Biochemist: What surface of the target does the binder cover?

Structural biologist: A mostly helical face of a GINS subunit domain-containing protein from Thermofilaceae, bordered by loops and a short strand. Structures are computed here, as is every verdict on whether a swap helps, hurts or preserves binding.

Biochemist: The target sequence is: MLVPGLLDTLFYSDIEVPLIIEKEGKESIAGLDIKLKPGMKIKLPYTYALELISRKEARIDVEAFKASLNLKKLSWNESKSEALQPLEEGFYLKLMLYVSHLKYEASKGDAEREAELKSVRIAFSDLLSLRLKKIVALAVASAQAERDKMRNMTREEQLLYTQLCSLISSWSDSMKRLVGVV

The starting binder, our parent sequence until something improves on it, is: SRRVERNSLPGRLARVIYRQAPAQLRVLRKIRREVRDPRLRRLASEAIDALEDAAAAGEEGRTKAQVHRAQAAKRRFSRYGRKLSEELGRVLQ

Co-folded model of the target and the binder:
Amino acid sequence: MLVPGLLDTLFYSDIEVPLIIEKEGKESIAGLDIKLKPGMKIKLPYTYALELISRKEARIDVEAFKASLNLKKLSWNESKSEALQPLEEGFYLKLMLYVSHLKYEASKGDAEREAELKSVRIAFSDLLSLRLKKIVALAVASAQAERDKMRNMTREEQLLYTQLCSLISSWSDSMKRLVGVV
Amino acid sequence: SRRVERNSLPGRLARVIYRQAPAQLRVLRKIRREVRDPRLRRLASEAIDALEDAAAAGEEGRTKAQVHRAQAAKRRFSRYGRKLSEELGRVLQ
């Protein structure tokens, strides 16, 4: 069921991304005329943000991301609970954008950004492993995807969970037929 | 309708919608073709219609009316796309 571009098309297109404007301009946003100046902070939907970043007309507002992406705290909270802990909307997208920023800065020889990138990799890997184990356990425990089990899953995780439920159920049914108990 | 400045953010973003729509429509049409649930197919069709409307209005992006229509249609697309993703998470095979 996964199709190329599914995440960008369905899950991410309306997630607002915090930006800092790099180039002067005049803009009409939501019916209001505003002047864009270097250093101005603005939030725009993902597809627009990506366009401006690719043209070097804006950059990610890194400080806005740091407060929301405390991966060590998130991993700690996740490790302390049997249940999935809530993540903010667009968590994986926002982390992807943050990591892309860190990679760019590290590529310019910024040793502090390189060290932070290494720390982010470790913390994210820990968080992802914890969440994946819980999602798989939920999928094994249910023959069908259950709405109440998805409550704290992100959209990406809900898709994975639903596909796992279907795959495991199909495989289990096949083994029962093979053995002759159905 | 009054013209929008060629390099204004709304005009540029309207043209981004037009430029990106073909790839997004391919994804949505594949989803509509593959899902069997009537509600999912209806949501996919509504998202497709909204994105087509946004792309048509964004192709030119030269008047306030065109830019406004592109933005309004894109918001409608986002609403149906969100509903579609939620329903996919519930009934996916």
């Amino acid at each position: 069921m996964l199709v190329p571009g599914l995440l960008d098309t369905l899950f991410y297109s309306d997630i607002e991304v915090p930006l800092i404007i790099e180039k002067e301009g005049k803009e009409s946003i939501a019916g209001l005329d505003i002047k864009l100046k270097p250093g101005m902070k603005i939030k725009l939907p993902y597809t627009y943000a990506l366009e401006l970043i690719s043209r070097k007309e804006a950059r990610i507002d890194v400080e806005a991301f740091k407060a929301s992406l405390n991966l060590k705290k998130l991993s700690w909270n996740e490790s302390k609970s049997e249940a999935l802990q809530p993540l903010e909307e667009g968590f994986y997208l926002k982390l992807m954008l943050y990591v892309s920023h860190l990679k760019y800065e590290a590529s310019k020889g910024d040793a502090e950004r390189e060290a932070e990138l290494k720390s982010v990799r470790i913390a994210f890997s820990d968080l992802l492993s914890l969440r994946l184990k819980k999602i798989v356990a939920l999928a094994v425990a249910s023959a069908q995807a259950e709405r109440d089990k998805m409550r704290n899953m992100t959209r990406e995780e809900q898709l994975l969970y639903t596909q796992l439920c279907s795959l495991i159920s199909s495989w289990s049914d096949s083994m029962k037929r093979l053995v002759g108990v159905v | 309708s009054r013209r929008v400045e060629r390099n204004s953010l709304p005009g540029r973003l309207a043209r981004v919608i037009y430029r990106q729509a073909p790839a997004q429509l391919r994804v949505l049409r594949k989803i509509r073709r593959e899902v069997r649930d009537p509600r999912l197919r209806r949501l996919a069709s509504e998202a497709i219609d909204a994105l087509e409307d946004a792309a048509a209005a964004g192709e030119e992006g030269r008047t306030k009316a065109q830019v406004h229509r592109a933005q309004a249609a894109k918001r409608r697309f986002s609403r149906y796309g969100r509903k579609l993703s939620e329903e996919l998470g519930r009934v996916l095979q």

What does F77L do in the binder's third helix?

Structural biologist: The starting design has no reliable placement, so Phe77 has no identifiable partner. Predicted binding is weaker. The mutant's placement is also uncertain, leaving no contacts to explain why.

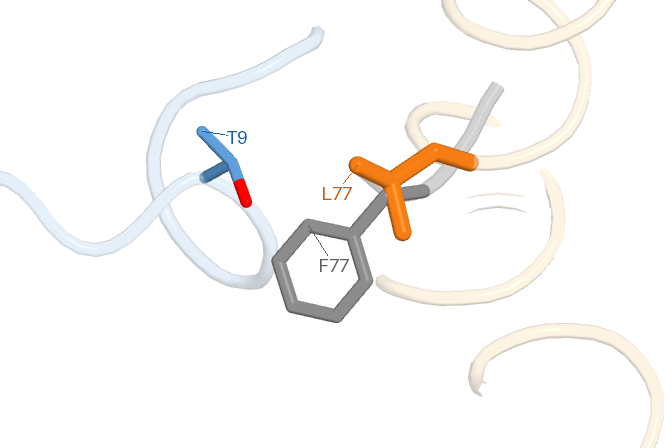
F77L near target Thr9, with the old binder overlaid on the new pose, the old side chain gray, the new one orange and target residues blue. Dashes in these pictures mark polar contacts in a single prediction; the text goes by what most predictions agree on, which may be fewer bonds.

Biochemist: What about K30Q and I31N in the first helix, with Q93W at the tail?

Structural biologist: Again, the old contacts are unknown. The modelled interaction gets weaker, and with no trustworthy pose I can't single out a swap.

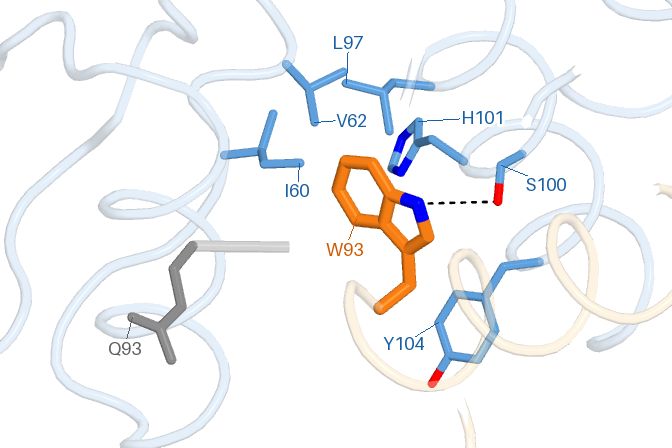
Q93W near target Leu97, His101 and Tyr104, with the old binder overlaid on the new pose.

Biochemist: And L13W, in the first helix?

Structural biologist: Leu13 has no dependable contacts either. Tryptophan gives weaker predicted binding. The binder remains unsettled, so blaming the bulky ring would be a guess.

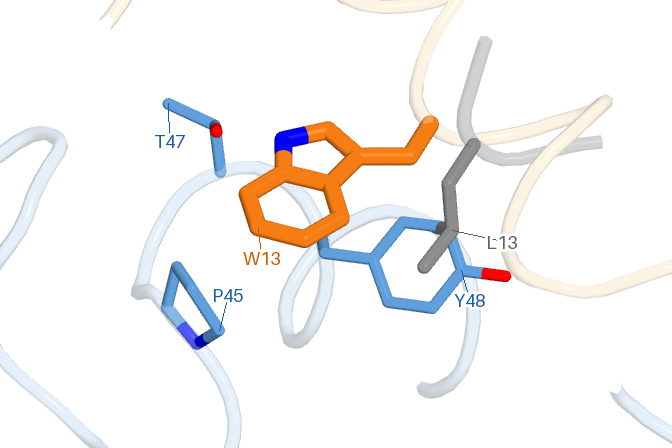
L13W with target Pro45, Thr47 and Tyr48.

Biochemist: What happens with G89I, late in the third helix?

Structural biologist: Gly89 has no side chain and no known partner. The modelled interaction gets much stronger, and this becomes the parent sequence. The binder now has a credible pose, with Ile89 against target Met150 and Gln158. A hydrophobic side chain probably supplies an anchor that glycine cannot.

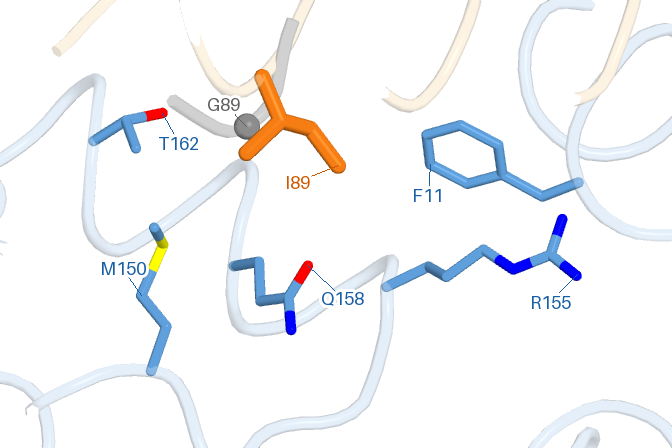
G89I with target Phe11, Met150, Arg155, Gln158 and Thr162.

Biochemist: How does L92P fare in the tail loop?

Structural biologist: Leu92 grazes target Met1, Leu159, Thr162 and Gln163. Predicted binding is about the same, so leucine stays. Pro92 only brushes target Ser166. Binder Leu28 and Ile31 gain contacts with target Leu10 and Leu6, while binder Gln93 loses target Ala145, so the changes may offset each other.

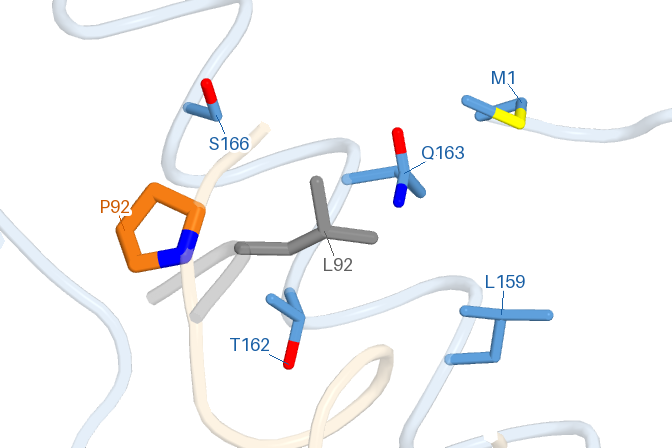
L92P with target Met1, Leu159, Thr162, Gln163 and Ser166.

Biochemist: And L92G?

Structural biologist: It removes the same loosely touching leucine. Predicted binding is stronger, and Gly92 joins the parent sequence. It lies lightly against target Thr162, Gln163 and Ser166. The Leu10 and Leu6 contacts appear as with proline, but binder Ile89 also reaches target Phe11. A small, flexible residue may let the neighboring helix seat better.

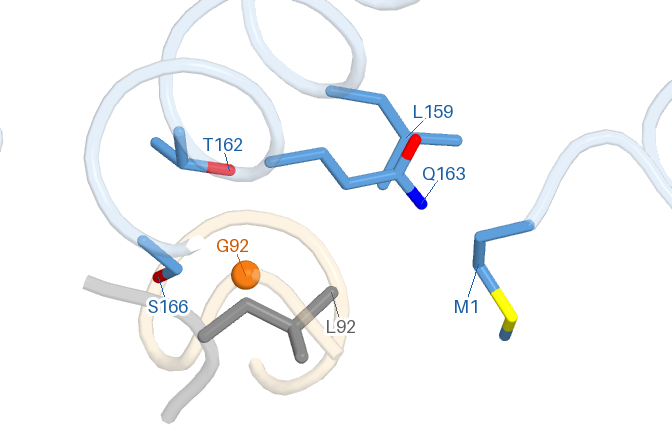
L92G with target Met1, Leu159, Thr162, Gln163 and Ser166.

Biochemist: What does I89L do?

Structural biologist: Ile89 nestles against target Phe11, Arg155, Gln158 and Leu159, and its backbone hydrogen-bonds to Thr162. With leucine, the modelled interaction gets much weaker. Of those partners only Gln158 and Leu159 remain, and the first helix loses target Leu6 and Leu10. The two side chains are isomers, so shape probably matters: isoleucine branches closer to the backbone.

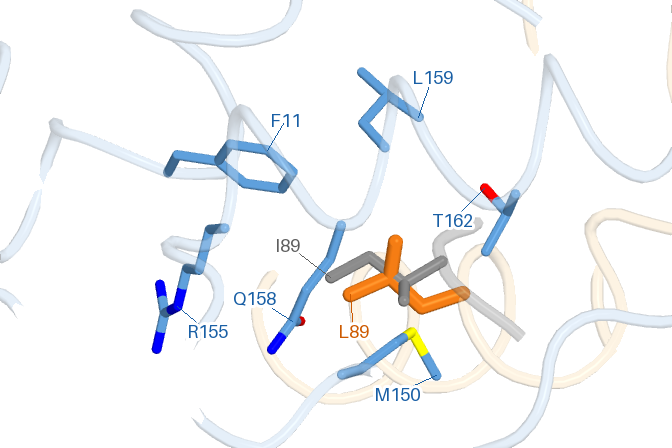
I89L with target Phe11, Arg155, Gln158, Leu159 and Thr162.

Biochemist: What about Q71E, in the third helix?

Structural biologist: Gln71 has no persistent contact with the target. Predicted binding is essentially unchanged, and the swap is not kept. Glu71 finds no partner either, which probably makes its charge unimportant.

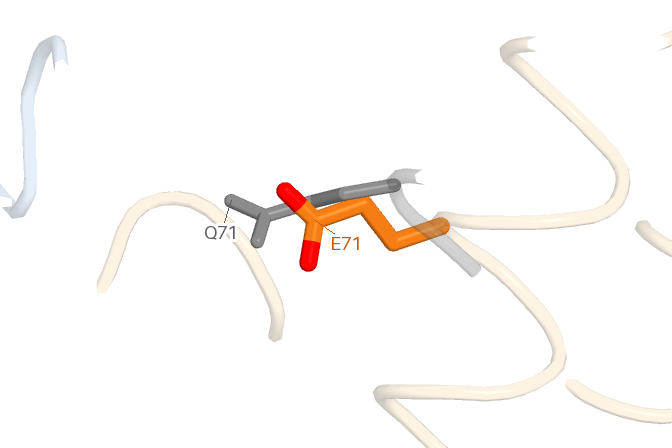
Close-up of Q71E, with no target residue near enough to draw.

Biochemist: And G81D, further along that helix?

Structural biologist: Gly81 just skims target Leu10. The modelled interaction holds about steady, so glycine stays. The pose is different, though: Asp81 hydrogen-bonds to target Thr9 and presses against Asp8. Repulsion between the two acids may cancel the benefit of those bonds.

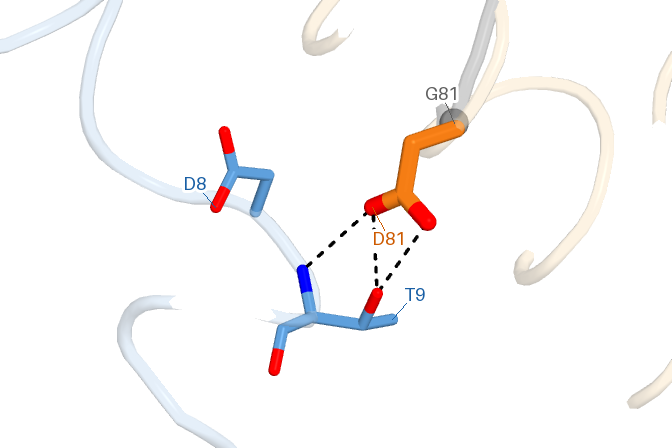
G81D with target Asp8 and Thr9, with the old binder overlaid on the new pose.

Biochemist: What does S8D do, in the loop before the first helix?

Structural biologist: Ser8 makes no lasting contact. There is little change in predicted binding, and the parent sequence stands. Asp8 of the binder only brushes target Lys26, apparently too loosely for the opposite charges to help.

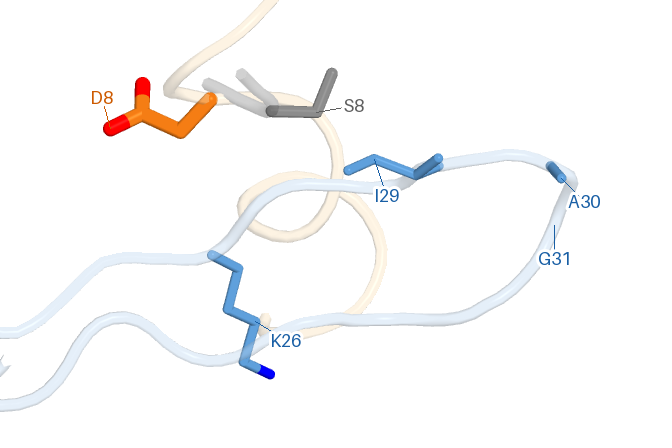
S8D with target Lys26, Ile29, Ala30 and Gly31.

Biochemist: Suppose R12Y, K64G and S78E come together.

Structural biologist: In the first helix, Arg12 rests on and hydrogen-bonds to target Tyr48, and forms a salt bridge with Glu57, though it sits near the like-charged Arg55. In the third, Lys64 grazes target Leu32 and Ser78 hydrogen-bonds to Asp14. Predicted binding is far weaker, and the pose becomes unreliable. Losing the salt bridge, loosening a helix with glycine or placing an acid beside Asp14 could each contribute.

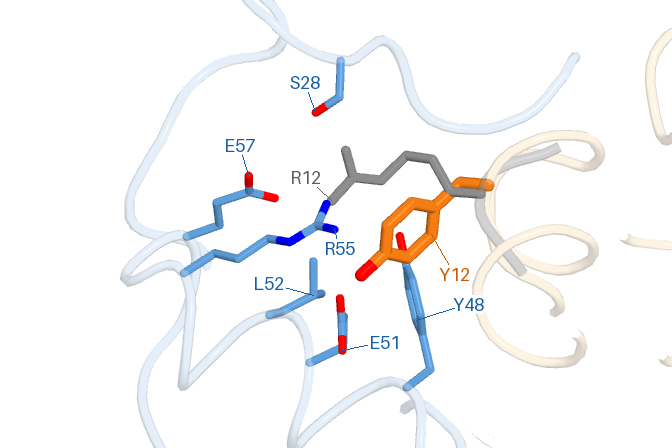
R12Y with target Tyr48, Arg55 and Glu57, with the mutant overlaid on the earlier pose.

Biochemist: And R12K with L28K and V35I?

Structural biologist: Arg12 has those same partners, Leu28 lies against target Thr9 and Leu10, and Val35, in a loop, skims target Met1. The modelled interaction gets much weaker, again without a dependable pose. Lysine keeps the charge at position 12 but offers different hydrogen-bond geometry, while at 28 it puts a charge against a greasy patch. Either might be responsible, and V35I can't be excluded.

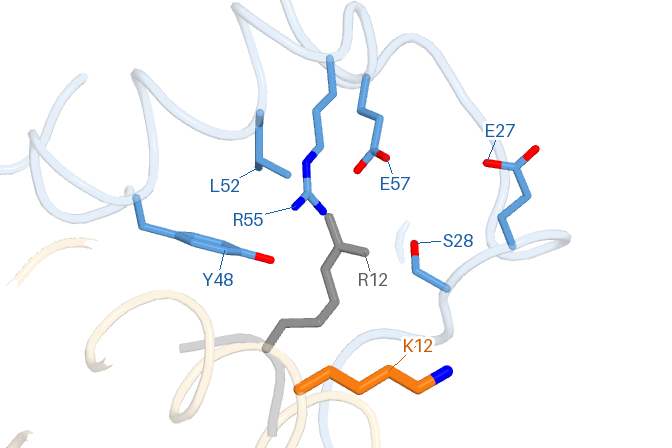
R12K with target Tyr48, Arg55 and Glu57, with the mutant overlaid on the earlier pose.

Biochemist: What about L13V, V16R and E86D?

Structural biologist: In the first helix, Leu13 touches target Tyr48, and Val16 touches Tyr48 and Glu51. Glu86, in the third, has no regular partner. This mutant's predicted binding is stronger, and all three swaps enter the parent sequence. The pose shifts. Val13 fits against target Thr47, Tyr48 and Glu51, Arg16 lies along Leu50 and forms a salt bridge with Glu51, and Asp86 forms one with Arg155. Binder Leu9 also gains target Glu27 and Glu51. Complementary charges plausibly help, but no swap can take the credit alone.

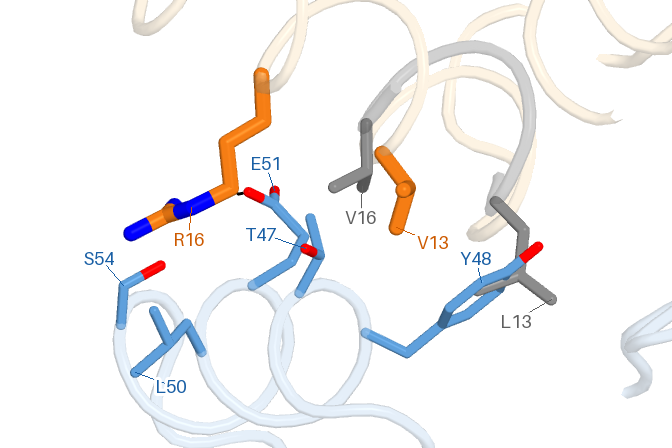
V16R and L13V with target Thr47, Tyr48, Leu50 and Glu51.

Biochemist: Then what do L9T, R16M and G92E do?

Structural biologist: Leu9, in the first helix, sits among target Glu27, Ile29, Tyr48, Glu51 and Leu52, with a backbone hydrogen bond to Glu27. Arg16 pairs with Glu51, and Gly92's backbone now bonds to target Ser166. The modelled interaction gets weaker. Binder Thr9 reaches only target Lys26 and Glu27, Met16 touches Glu51 but cannot form a salt bridge, and Glu92 has no steady partner. The cost may be spread across these losses.

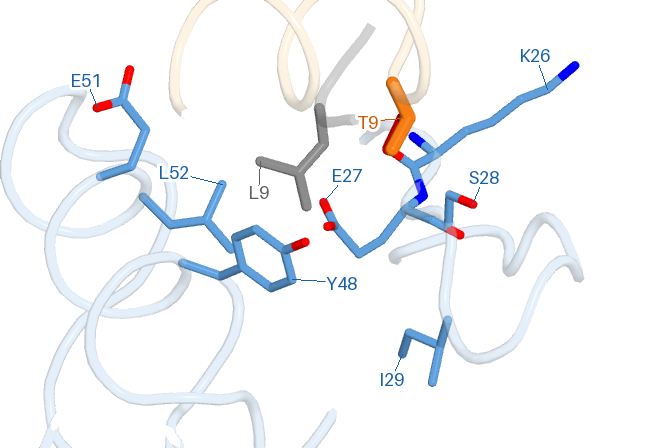
L9T with target Lys26, Glu27, Ile29, Tyr48 and Leu52.

Biochemist: And G92L by itself?

Structural biologist: Gly92 contributes that backbone bond to target Ser166. Restoring leucine makes predicted binding far weaker. Leu92 leans on target Thr162 and Gln163, but the bond goes, binder Ile89 loses target Arg155 and Thr162, and binder Ile31 loses target Leu6. A side chain here seems to disturb the neighboring anchor, which fits glycine's earlier advantage.

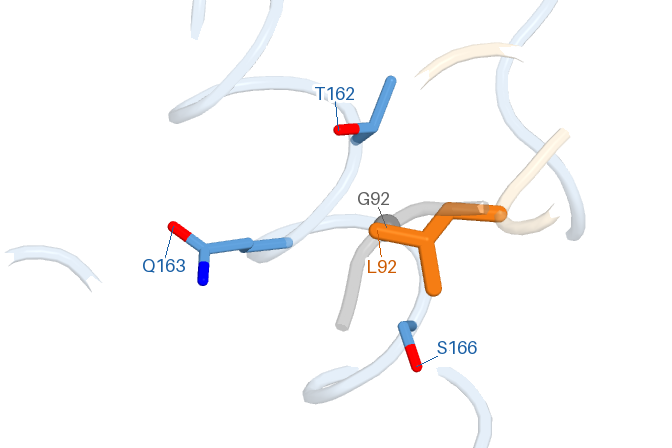
G92L with target Thr162, Gln163 and Ser166.

Biochemist: How about Q24K, in the first helix?

Structural biologist: Gln24 rests against target Thr9. The modelled interaction stays much as it is, so glutamine remains. Lys24 makes the same contact, suggesting that either long polar side chain serves.

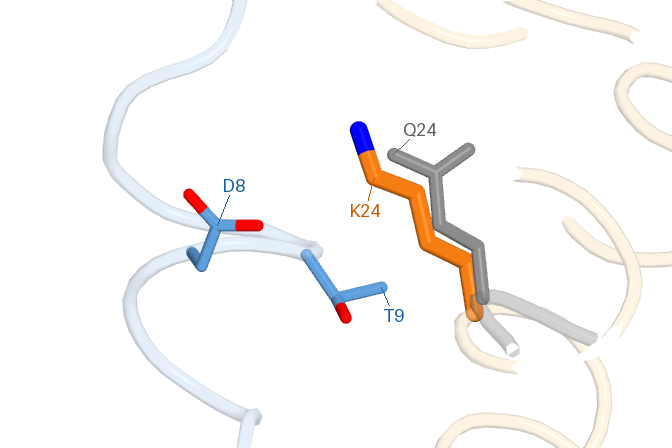
Q24K with target Asp8 and Thr9.

Biochemist: What does F77L do in the present parent sequence?

Structural biologist: Phe77 lightly touches target Thr9 and Ser13. Predicted binding comes out weaker. Leu77 has no steady contact, and although binder Lys74 gains target Thr47, the first helix loses target Val3, Gly5 and Leu10. The ring may support the binder's own shape, which would also fit the result in the starting design.

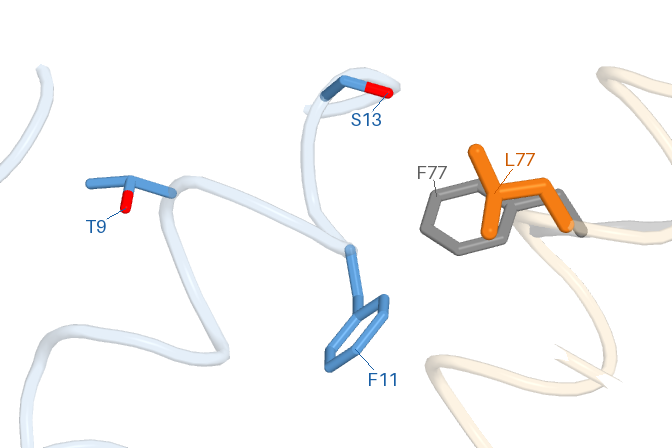
F77L with target Thr9, Phe11 and Ser13.

Biochemist: And I17H, I31F and R82H together?

Structural biologist: In the first helix, Ile17 grazes target Thr47 and Ile31 sits against Leu6. In the third, Arg82 lies along target Arg155 despite their like charges. The modelled interaction gets much weaker. His17 contacts Thr47, Phe31 moves to target Met1, and His82 hydrogen-bonds to target Asp14. The first helix again loses Val3, Gly5 and Leu10. Perhaps the larger ring at 31 displaces it, but that swap isn't isolated.

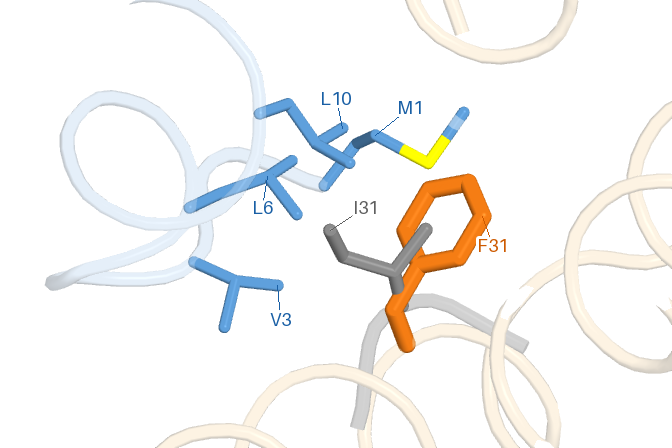
I31F with target Met1, Val3, Leu6 and Leu10.

Biochemist: Which design comes out best overall?

Structural biologist: The one carrying L13V, V16R, E86D, G89I and L92G. Its predicted binding is far stronger than the starting design's, and its modelled interface is confident.

Its sequence is: SRRVERNSLPGRVARRIYRQAPAQLRVLRKIRREVRDPRLRRLASEAIDALEDAAAAGEEGRTKAQVHRAQAAKRRFSRYGRKLSDELIRVGQ

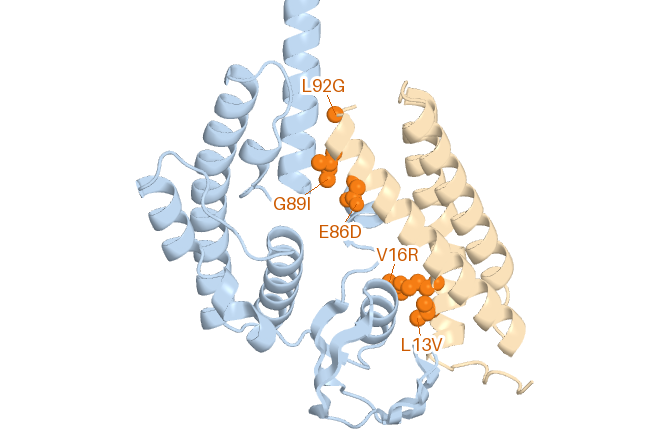
The final complex, with the target pale blue, the binder pale orange and side chains that differ from the start as orange spheres.

Biochemist: So what does this target want from a binder?

Structural biologist: Most clearly, the predictions favor isoleucine at binder position 89, against target Phe11, Arg155, Gln158 and Leu159, and glycine at 92, with its backbone near target Ser166. Leucine at either position is one to avoid, as is glycine at 89. They also favor keeping Phe77, despite its light contact.

The remaining preferences rest on combined swaps, so they are less certain. Along the first helix, the predictions favor aliphatic side chains: binder Leu9 and Val13 around target Tyr48, and binder Leu28 and Ile31 on target Leu10 and Leu6. Mutants with polar or charged residues at 9 or 28, or a ring at 31, fare worse. Charges should complement the target, with binder Arg12 and Arg16 facing its Glu51 and Glu57 patch, and binder Asp86 facing its Arg155. The polar swaps at binder positions 8, 24, 71 and 81 bring no predicted gain.